# Designing a nanobody against an Actinomycetes transposase

The target is a transposase from Actinomycetes, possibly a single domain of it.

Target sequence: MGRQSYSAEFRRKVLDLLAWGRSVAAVAHDLDLSDQSICNWRRQDRIDRGEAPGLSSAENHSRRRGR

Starting nanobody, numbered sequentially along the chain: QVQLVESGGGLVQAGGSLRLSCAASGFTSRIAIMYWYRQAPGKEREWVAAISLRSGWTEYADSVKGRFTISRDNAKNTVYLQMNSLKPEDTAVYYCYVLRPNEYWGQGTQVTVSA

A model of the two together, with the target as the first chain:
Amino acid sequence: MGRQSYSAEFRRKVLDLLAWGRSVAAVAHDLDLSDQSICNWRRQDRIDRGEAPGLSSAENHSRRRGR
Amino acid sequence: QVQLVESGGGLVQAGGSLRLSCAASGFTSRIAIMYWYRQAPGKEREWVAAISLRSGWTEYADSVKGRFTISRDNAKNTVYLQMNSLKPEDTAVYYCYVLRPNEYWGQGTQVTVSA
């Protein structure tokens, strides 16, 4: 039941909610999404923007950075 | 049928105010989050404000913070955008949007701010 395809636009809007301080759980509940999907999208977005690994030397997403 | 209907647009002088409305109908489940976006001629659509109909939190784009206020009437599944201290750069078609996997957009309402 969780094989729904989501547009990049939709995913970006969901992640904006997190950036504004909403918790993963609250967003997942409001939008009938799984916590896993949101967390995966957040991880991929940080990689795609290059801010986690490229800017912070976190390289690839294999390690979490606090800022 | 699912509908998002914007209203309240018009022509206003710089420094003036307008209040936009977006009424949602026909949704079979609760609408949790509604947005305002705008699109000026020749530009990409940009986000303006968001509100949760469930918990009441709000967020604003930096360019409108302090001038625009989003609010809700849950009984009517309606949100409002109070726009104060309007500037010519606020001129755009303003769209209501409901955040769901099947994206829902309104038809838009024109706001024109003259100097």
């Amino acid at each position: 039941m969780g094989r729904q395809s989501y547009s990049a636009e939709f995913r970006r809007k969901v992640l904006d909610l997190l950036a504004w301080g909403r918790s993963v759980a609250a967003v997942a509940h409001d939008l009938d999404l799984s916590d896993q999907s949101i967390c995966n999208w957040r991880r991929q977005d940080r990689i795609d923007r290059g801010e986690a690994p490229g800017l912070s030397s976190a390289e690839n997403h294999s390690r979490r950075r606090g800022r | 049928q699912v509908q998002l209907v914007e209203s309240g647009g018009g022509l206003v002088q710089a420094g003036g105010s307008l209040r936009l409305s977006c009424a949602a109908s026909g949704f079979t489940s609760r609408i949790a989050i509604m947005y305002w976006y705008r699109q000026a001629p020749g530009k990409e659509r940009e986000w303006v404000a968001a509100i949760s109909l469930r918990s009441g939190w709000t967020e604003y784009a930096d360019s409108v913070k302090g001038r625009f206020t989003i609010s809700r009437d849950n009984a009517k599944n309606t949100v409002y955008l109070q726009m104060n201290s309007l500037k010519p750069e606020d001129t755009a078609v303003y769209y209501c949007y409901v955040l769901r996997p099947n994206e829902y957009w309104g038809q838009g309402t024109q706001v024109t701010v003259s100097a």

All structures and binding effects here are computed, and only experiments could confirm them.

## 1. What do Y97W and E103N do in the binder's CDR3?

Result: Predicted binding is about unchanged, so the starting design remains the template, the design that receives the next substitution. Trp97 rests against target Lys13, as Tyr97 does. Asn103 gives up Glu103's hydrogen bond to target Ser7 but removes a negative charge near target Glu9. Binder Tyr37 and Ser52 gain hydrogen bonds to target Lys13 and Asp30, respectively. These gains and losses may cancel.

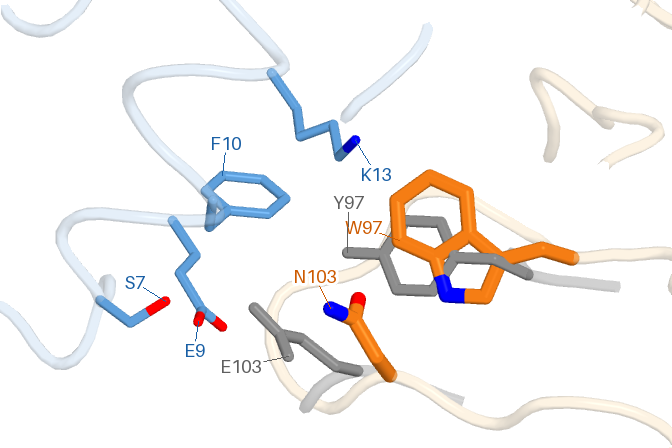
Y97W and E103N near target Ser7, Glu9, Phe10 and Lys13, with old side chains gray, new ones orange and target residues blue. The close-ups each come from a single predicted structure, whose polar contacts are dashed; only those that persist from model to model count as bonds in the text.

## 2. How does A32G in CDR1 fare?

Result: It ranks better and becomes the template. Ala32 sits against target Asp30, whereas Gly32 only grazes target Asp30 and Leu31. Its binder neighbors pick up contacts: Ile31 with target Leu31 and Asp32, and Ile33 with target Asp30. Binder Tyr37, Ala50 and Leu99 lose some packing. Removing the methyl group may let the loop settle closer to the target.

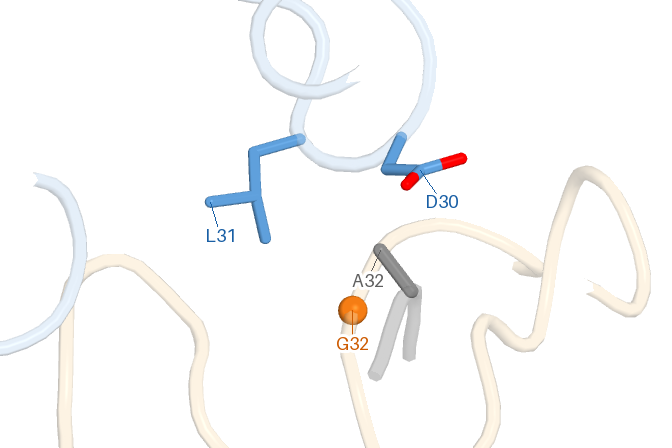
A32G beside target Asp30 and Leu31, with the old binder laid onto the new pose.

## 3. Does M34L in CDR1 make a difference?

Result: The ranking hardly moves, and Met34 stays. Neither methionine nor leucine makes a steady contact with the target, which probably explains why this exchange of hydrophobic side chains goes unnoticed.

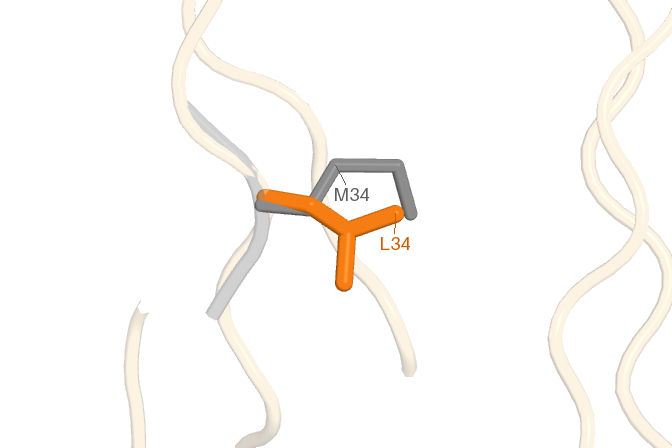
M34L, with no target residue close enough to draw.

## 4. What happens with W57F in CDR2?

Result: It ranks level with the template, which keeps Trp57. Tryptophan lies against target Leu17, Trp20 and Arg22, and the smaller phenylalanine retains the last two. Elsewhere, binder Arg54 trades a salt bridge with target Asp32 for a hydrogen bond to target His29. A single aromatic ring appears sufficient here.

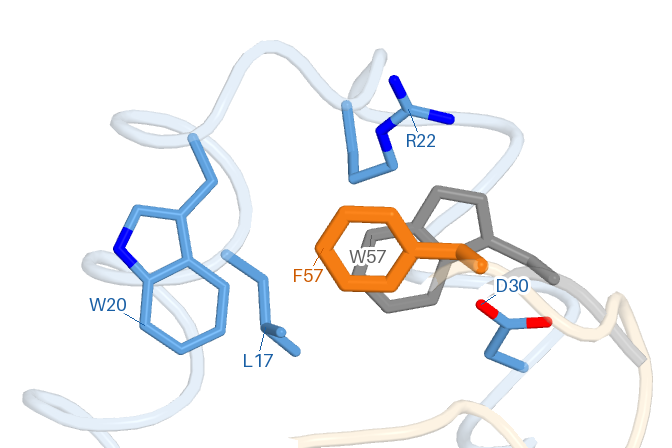
W57F among target Leu17, Trp20, Arg22 and Asp30.

## 5. What does Y97E do in CDR3?

Result: Predicted binding stays about the same, and Tyr97 is retained. Glutamate keeps the packing against target Lys13 and adds a salt bridge to it, while binder Tyr37 loses its hydrogen bond to that lysine. One polar partner may simply replace another.

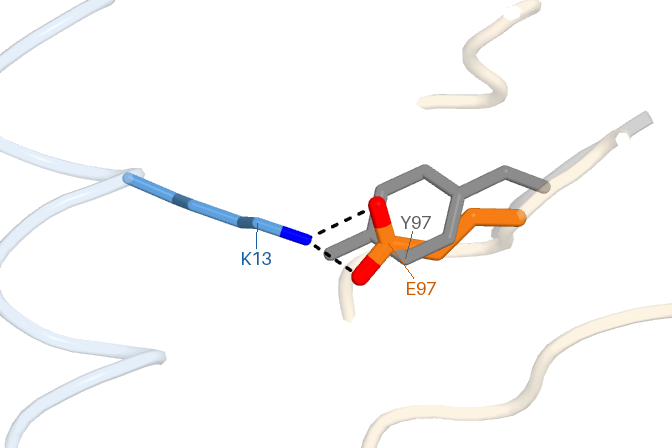
Y97E next to target Lys13.

## 6. How does W57Q in CDR2 compare?

Result: It ranks far worse, so Trp57 stays. The variant cannot be placed reliably on the target, leaving its contacts unknown. Since phenylalanine is tolerated, the likely problem is that flexible, polar glutamine offers no aromatic face to target Trp20 and Arg22.

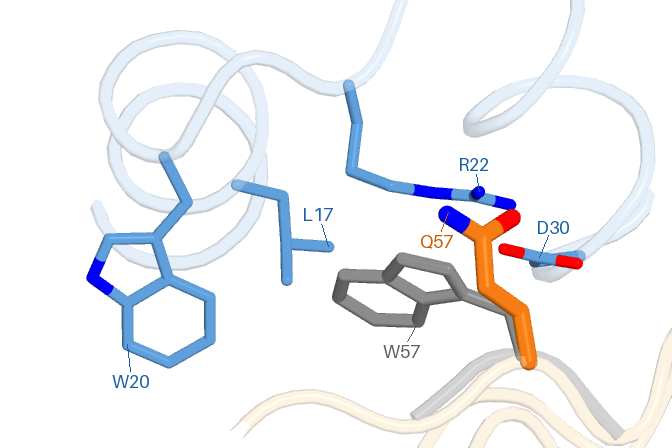
W57Q laid onto the earlier design's pose, near target Leu17, Trp20, Arg22 and Asp30.

## 7. What follows from pairing I33Y in CDR1 with W57S in CDR2?

Result: Predicted binding is sharply reduced, and the template stands. Binder Ile33 normally meets target Leu17, Asp30 and Leu31, but no dependable arrangement emerges for this variant. Tyrosine may crowd that site, and serine lacks the broad ring system of binder Trp57. Either substitution, or both, could be responsible.

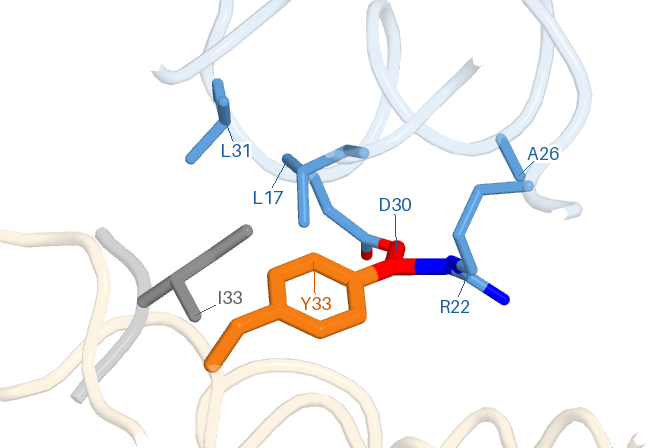
I33Y with target Leu17, Arg22, Ala26, Asp30 and Leu31.

## 8. Does Y97R in CDR3 change the prediction?

Result: The calculation shows no clear preference, and Tyr97 remains. Arginine replaces the ring's contact with target Lys13 by a nearby positive charge, while binder Ala50 gains contact with target Trp20. With both charges tolerated, electrostatics at this position seems to matter little.

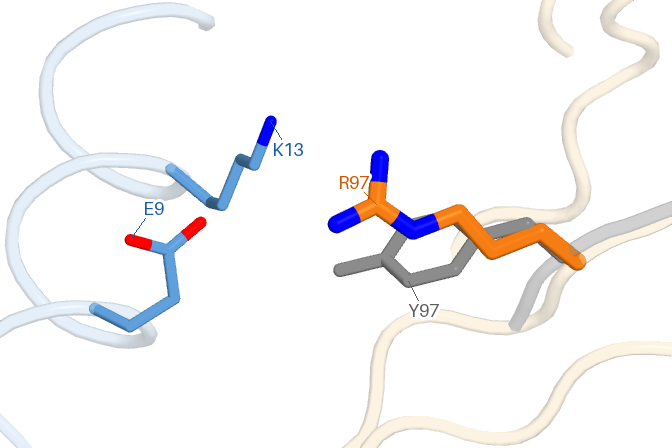
Y97R near target Glu9 and Lys13.

## 9. What is the effect of G32H in CDR1?

Result: The variant is a much poorer predicted binder and is set aside. Binder Gly32 just brushes target Asp30 and Leu31; with histidine, the binding geometry becomes uncertain. A bulky ring plausibly prevents the close approach that glycine allows.

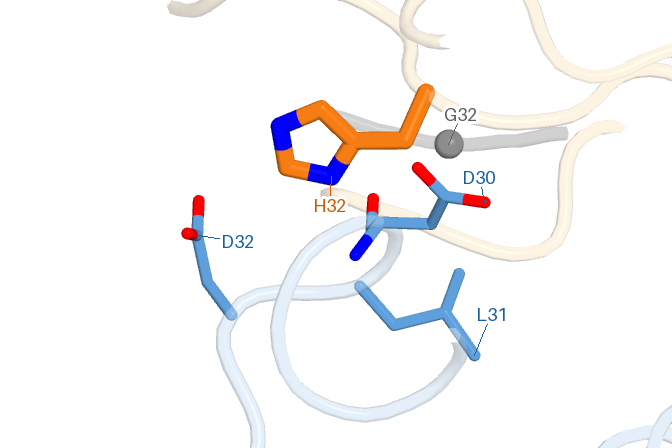
G32H alongside target Asp30, Leu31 and Asp32.

## 10. How does G32T in CDR1 rank?

Result: It ranks worse, so Gly32 is kept. Again there is no trustworthy model of the contacts. The series suggests limited room beside target Asp30 and Leu31: glycine leads alanine and threonine, and the larger histidine falls far behind. Glycine's backbone flexibility could also contribute.

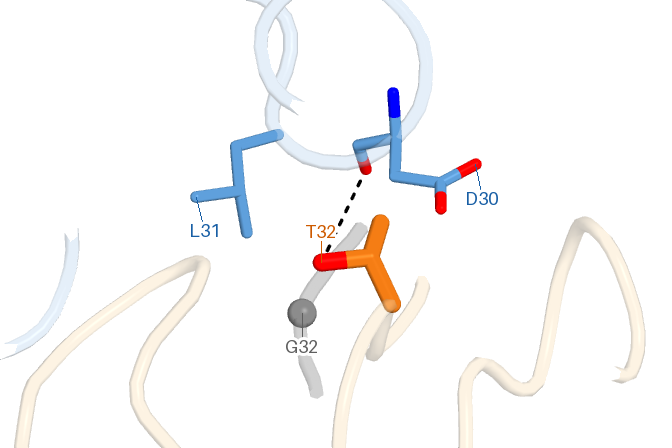
G32T beside target Asp30 and Leu31.

## 11. What does R54I do in CDR2?

Result: Predicted binding is essentially unchanged, and Arg54 stays. Arginine leans on target His29, hydrogen-bonds to its backbone and forms a salt bridge with target Asp32. Isoleucine instead touches target Asp30. Among other shifts, binder Ile31 loses its packing, while binder Trp57 hydrogen-bonds to target Asp30 and binder Glu59 pairs with target Arg22, perhaps compensating.

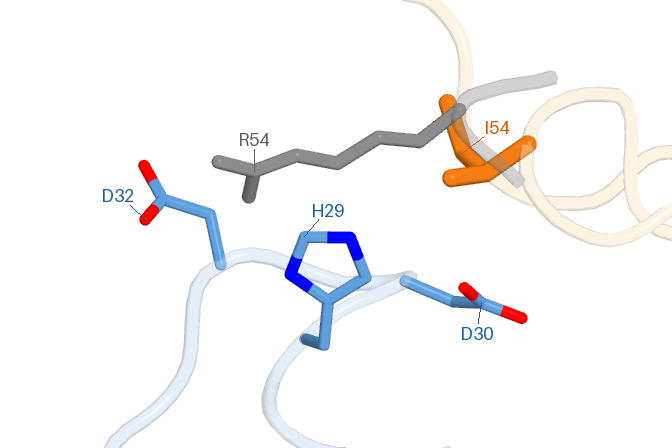
R54I near target His29, Asp30 and Asp32.

## 12. What happens with S52L in CDR2?

Result: The calculation favors it, making this the new template. Ser52 touches and hydrogen-bonds to target Asp30. Leucine gives up the bond but keeps the contact and extends to target Leu17 and Arg22. Binder Ser55 gains hydrogen bonds to target Arg22 and Asp30, and binder Tyr35 meets target Lys13, although binder Ile33 leaves target Asp30. Covering the nonpolar Leu17, together with Ser55's new bonds, probably outweighs the lost hydroxyl.

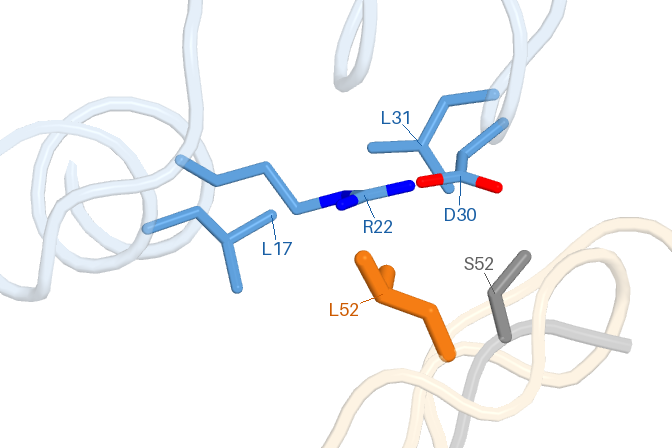
S52L among target Leu17, Arg22, Asp30 and Leu31.

## 13. How does R54M in CDR2 fare?

Result: It ranks about the same and is not adopted. Methionine lies along target His29 and Asp30 as arginine now does, without the hydrogen bond to the His29 backbone. That bond appears dispensable.

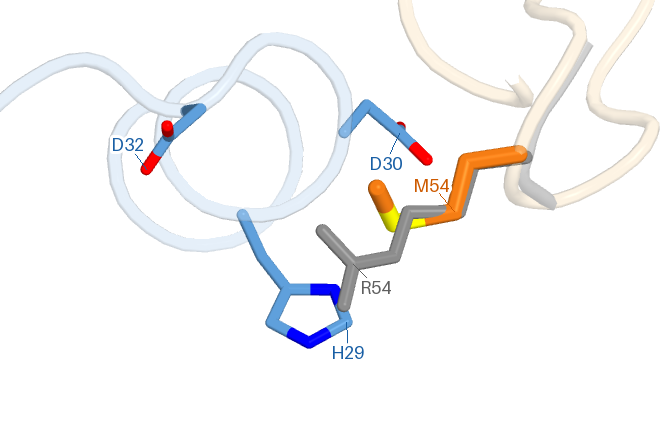
R54M with target His29, Asp30 and Asp32.

## 14. What do M34L in CDR1 and P101V in CDR3 do together?

Result: Predicted binding holds roughly steady, and neither is carried forward. Binder position 34 again has no steady target contact. Pro101 rests on the rings of target Tyr6 and Phe10, and valine loses that packing. The contacts do not explain why this costs so little.

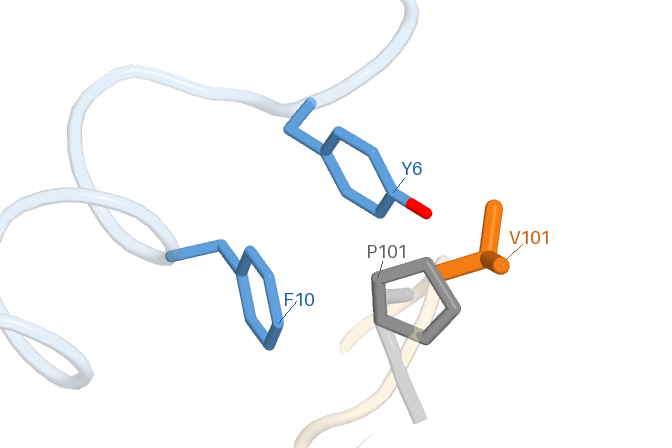
P101V near target Tyr6 and Phe10.

## 15. Does R54L in CDR2 shift the ranking?

Result: It is neither favored nor disfavored, so Arg54 remains. Leucine preserves contact with target His29 and Asp30 and drops the backbone hydrogen bond. As in the isoleucine and methionine steps, a sizeable nonpolar side chain seems to serve as well as a charged one.

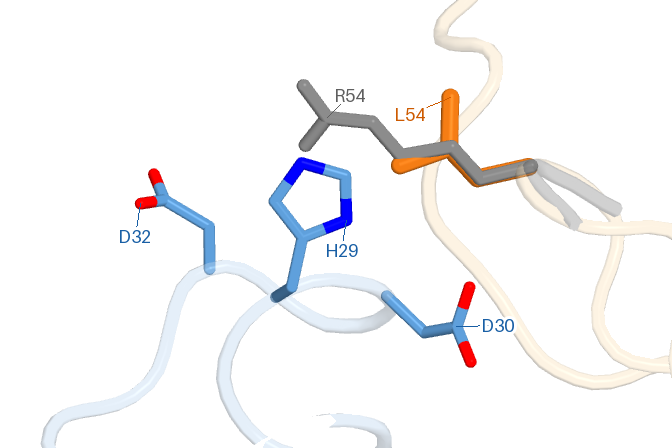
R54L beside target His29, Asp30 and Asp32.

## 16. How do I33L in CDR1 and L52K in CDR2 combine?

Result: The pair is strongly disfavored, and the template is retained. In the template, Ile33 contacts target Leu17 and Leu31, and Leu52 contacts target Leu17, Arg22 and Asp30. The variant's placement is too uncertain to interpret. Lysine may bring an unwelcome charge near target Leu17 and Arg22, or leucine's different branching may fit poorly at binder position 33; this step cannot separate the two.

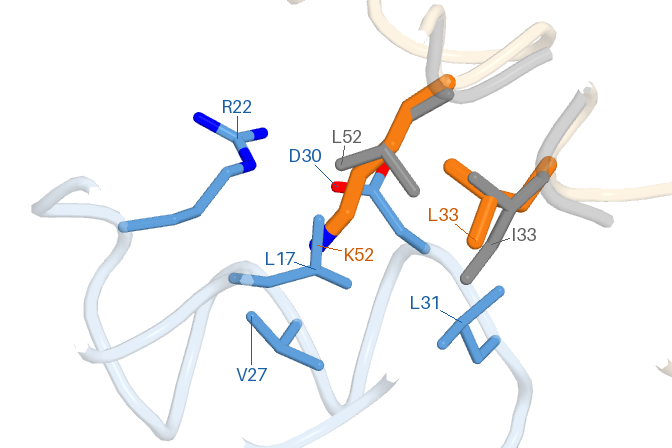
I33L and L52K laid onto the earlier design's pose, near target Leu17, Arg22, Val27, Asp30 and Leu31.

## 17. What is the effect of Y97P and L99V in CDR3?

Result: Predicted binding is improved, and both enter the template. Tyr97 by now only skims target Lys13, and Pro97 has no steady target contact. Val99 meets target Phe10 and Lys13, just as Leu99 does. The contacts therefore leave the gain unexplained. Proline and valine both restrict the backbone and might steady the loop, but neither can be credited alone.

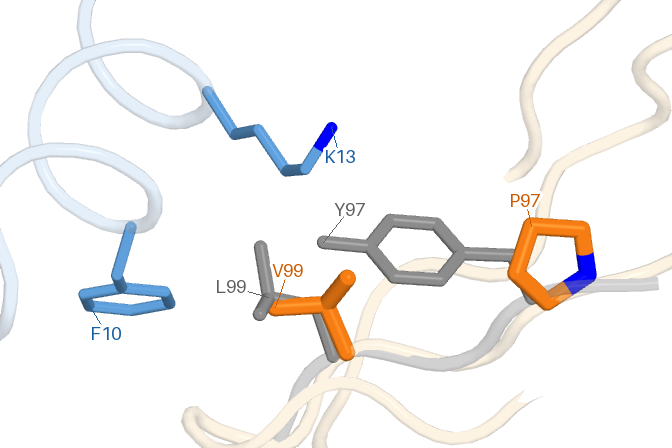
Y97P and L99V near target Phe10 and Lys13.

## What does this target want from a binder?

The best design carries A32G, S52L, Y97P and L99V. It ranks far better than the start, and its interface is predicted with moderate confidence.

Final sequence: QVQLVESGGGLVQAGGSLRLSCAASGFTSRIGIMYWYRQAPGKEREWVAAILLRSGWTEYADSVKGRFTISRDNAKNTVYLQMNSLKPEDTAVYYCPVVRPNEYWGQGTQVTVSA

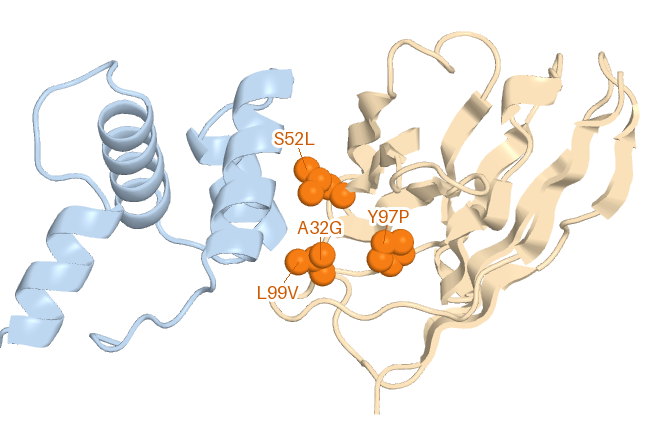
The final complex, with the target pale blue, the binder pale orange and side chains that differ from the start as orange spheres.

The predictions favor nonpolar and aromatic coverage of the target surface around Leu17, Trp20, Arg22, Asp30 and Leu31. In the binder's CDR2, that means leucine at 52 and an aromatic ring at 57, either tryptophan or phenylalanine, with Ser55 hydrogen-bonding to target Arg22 and Asp30. In CDR1, they favor glycine at 32, flanked by isoleucines that reach target Leu31.

In CDR3, Pro97 and Val99 are favored as a pair, with the valine against target Phe10 and Lys13. Binder Tyr35 and Tyr37 also engage that lysine, and binder Trp47 and Glu59 border target Trp20, though these positions are untested. Binder positions 34, 54 and 101 tolerate the replacements tried, and a salt bridge from 97 brings no predicted gain.

The predictions argue against larger side chains at binder position 32 and against replacing the ring at 57 with a smaller polar group. They also disfavor I33Y with W57S and I33L with L52K, although the individual contributions remain unknown.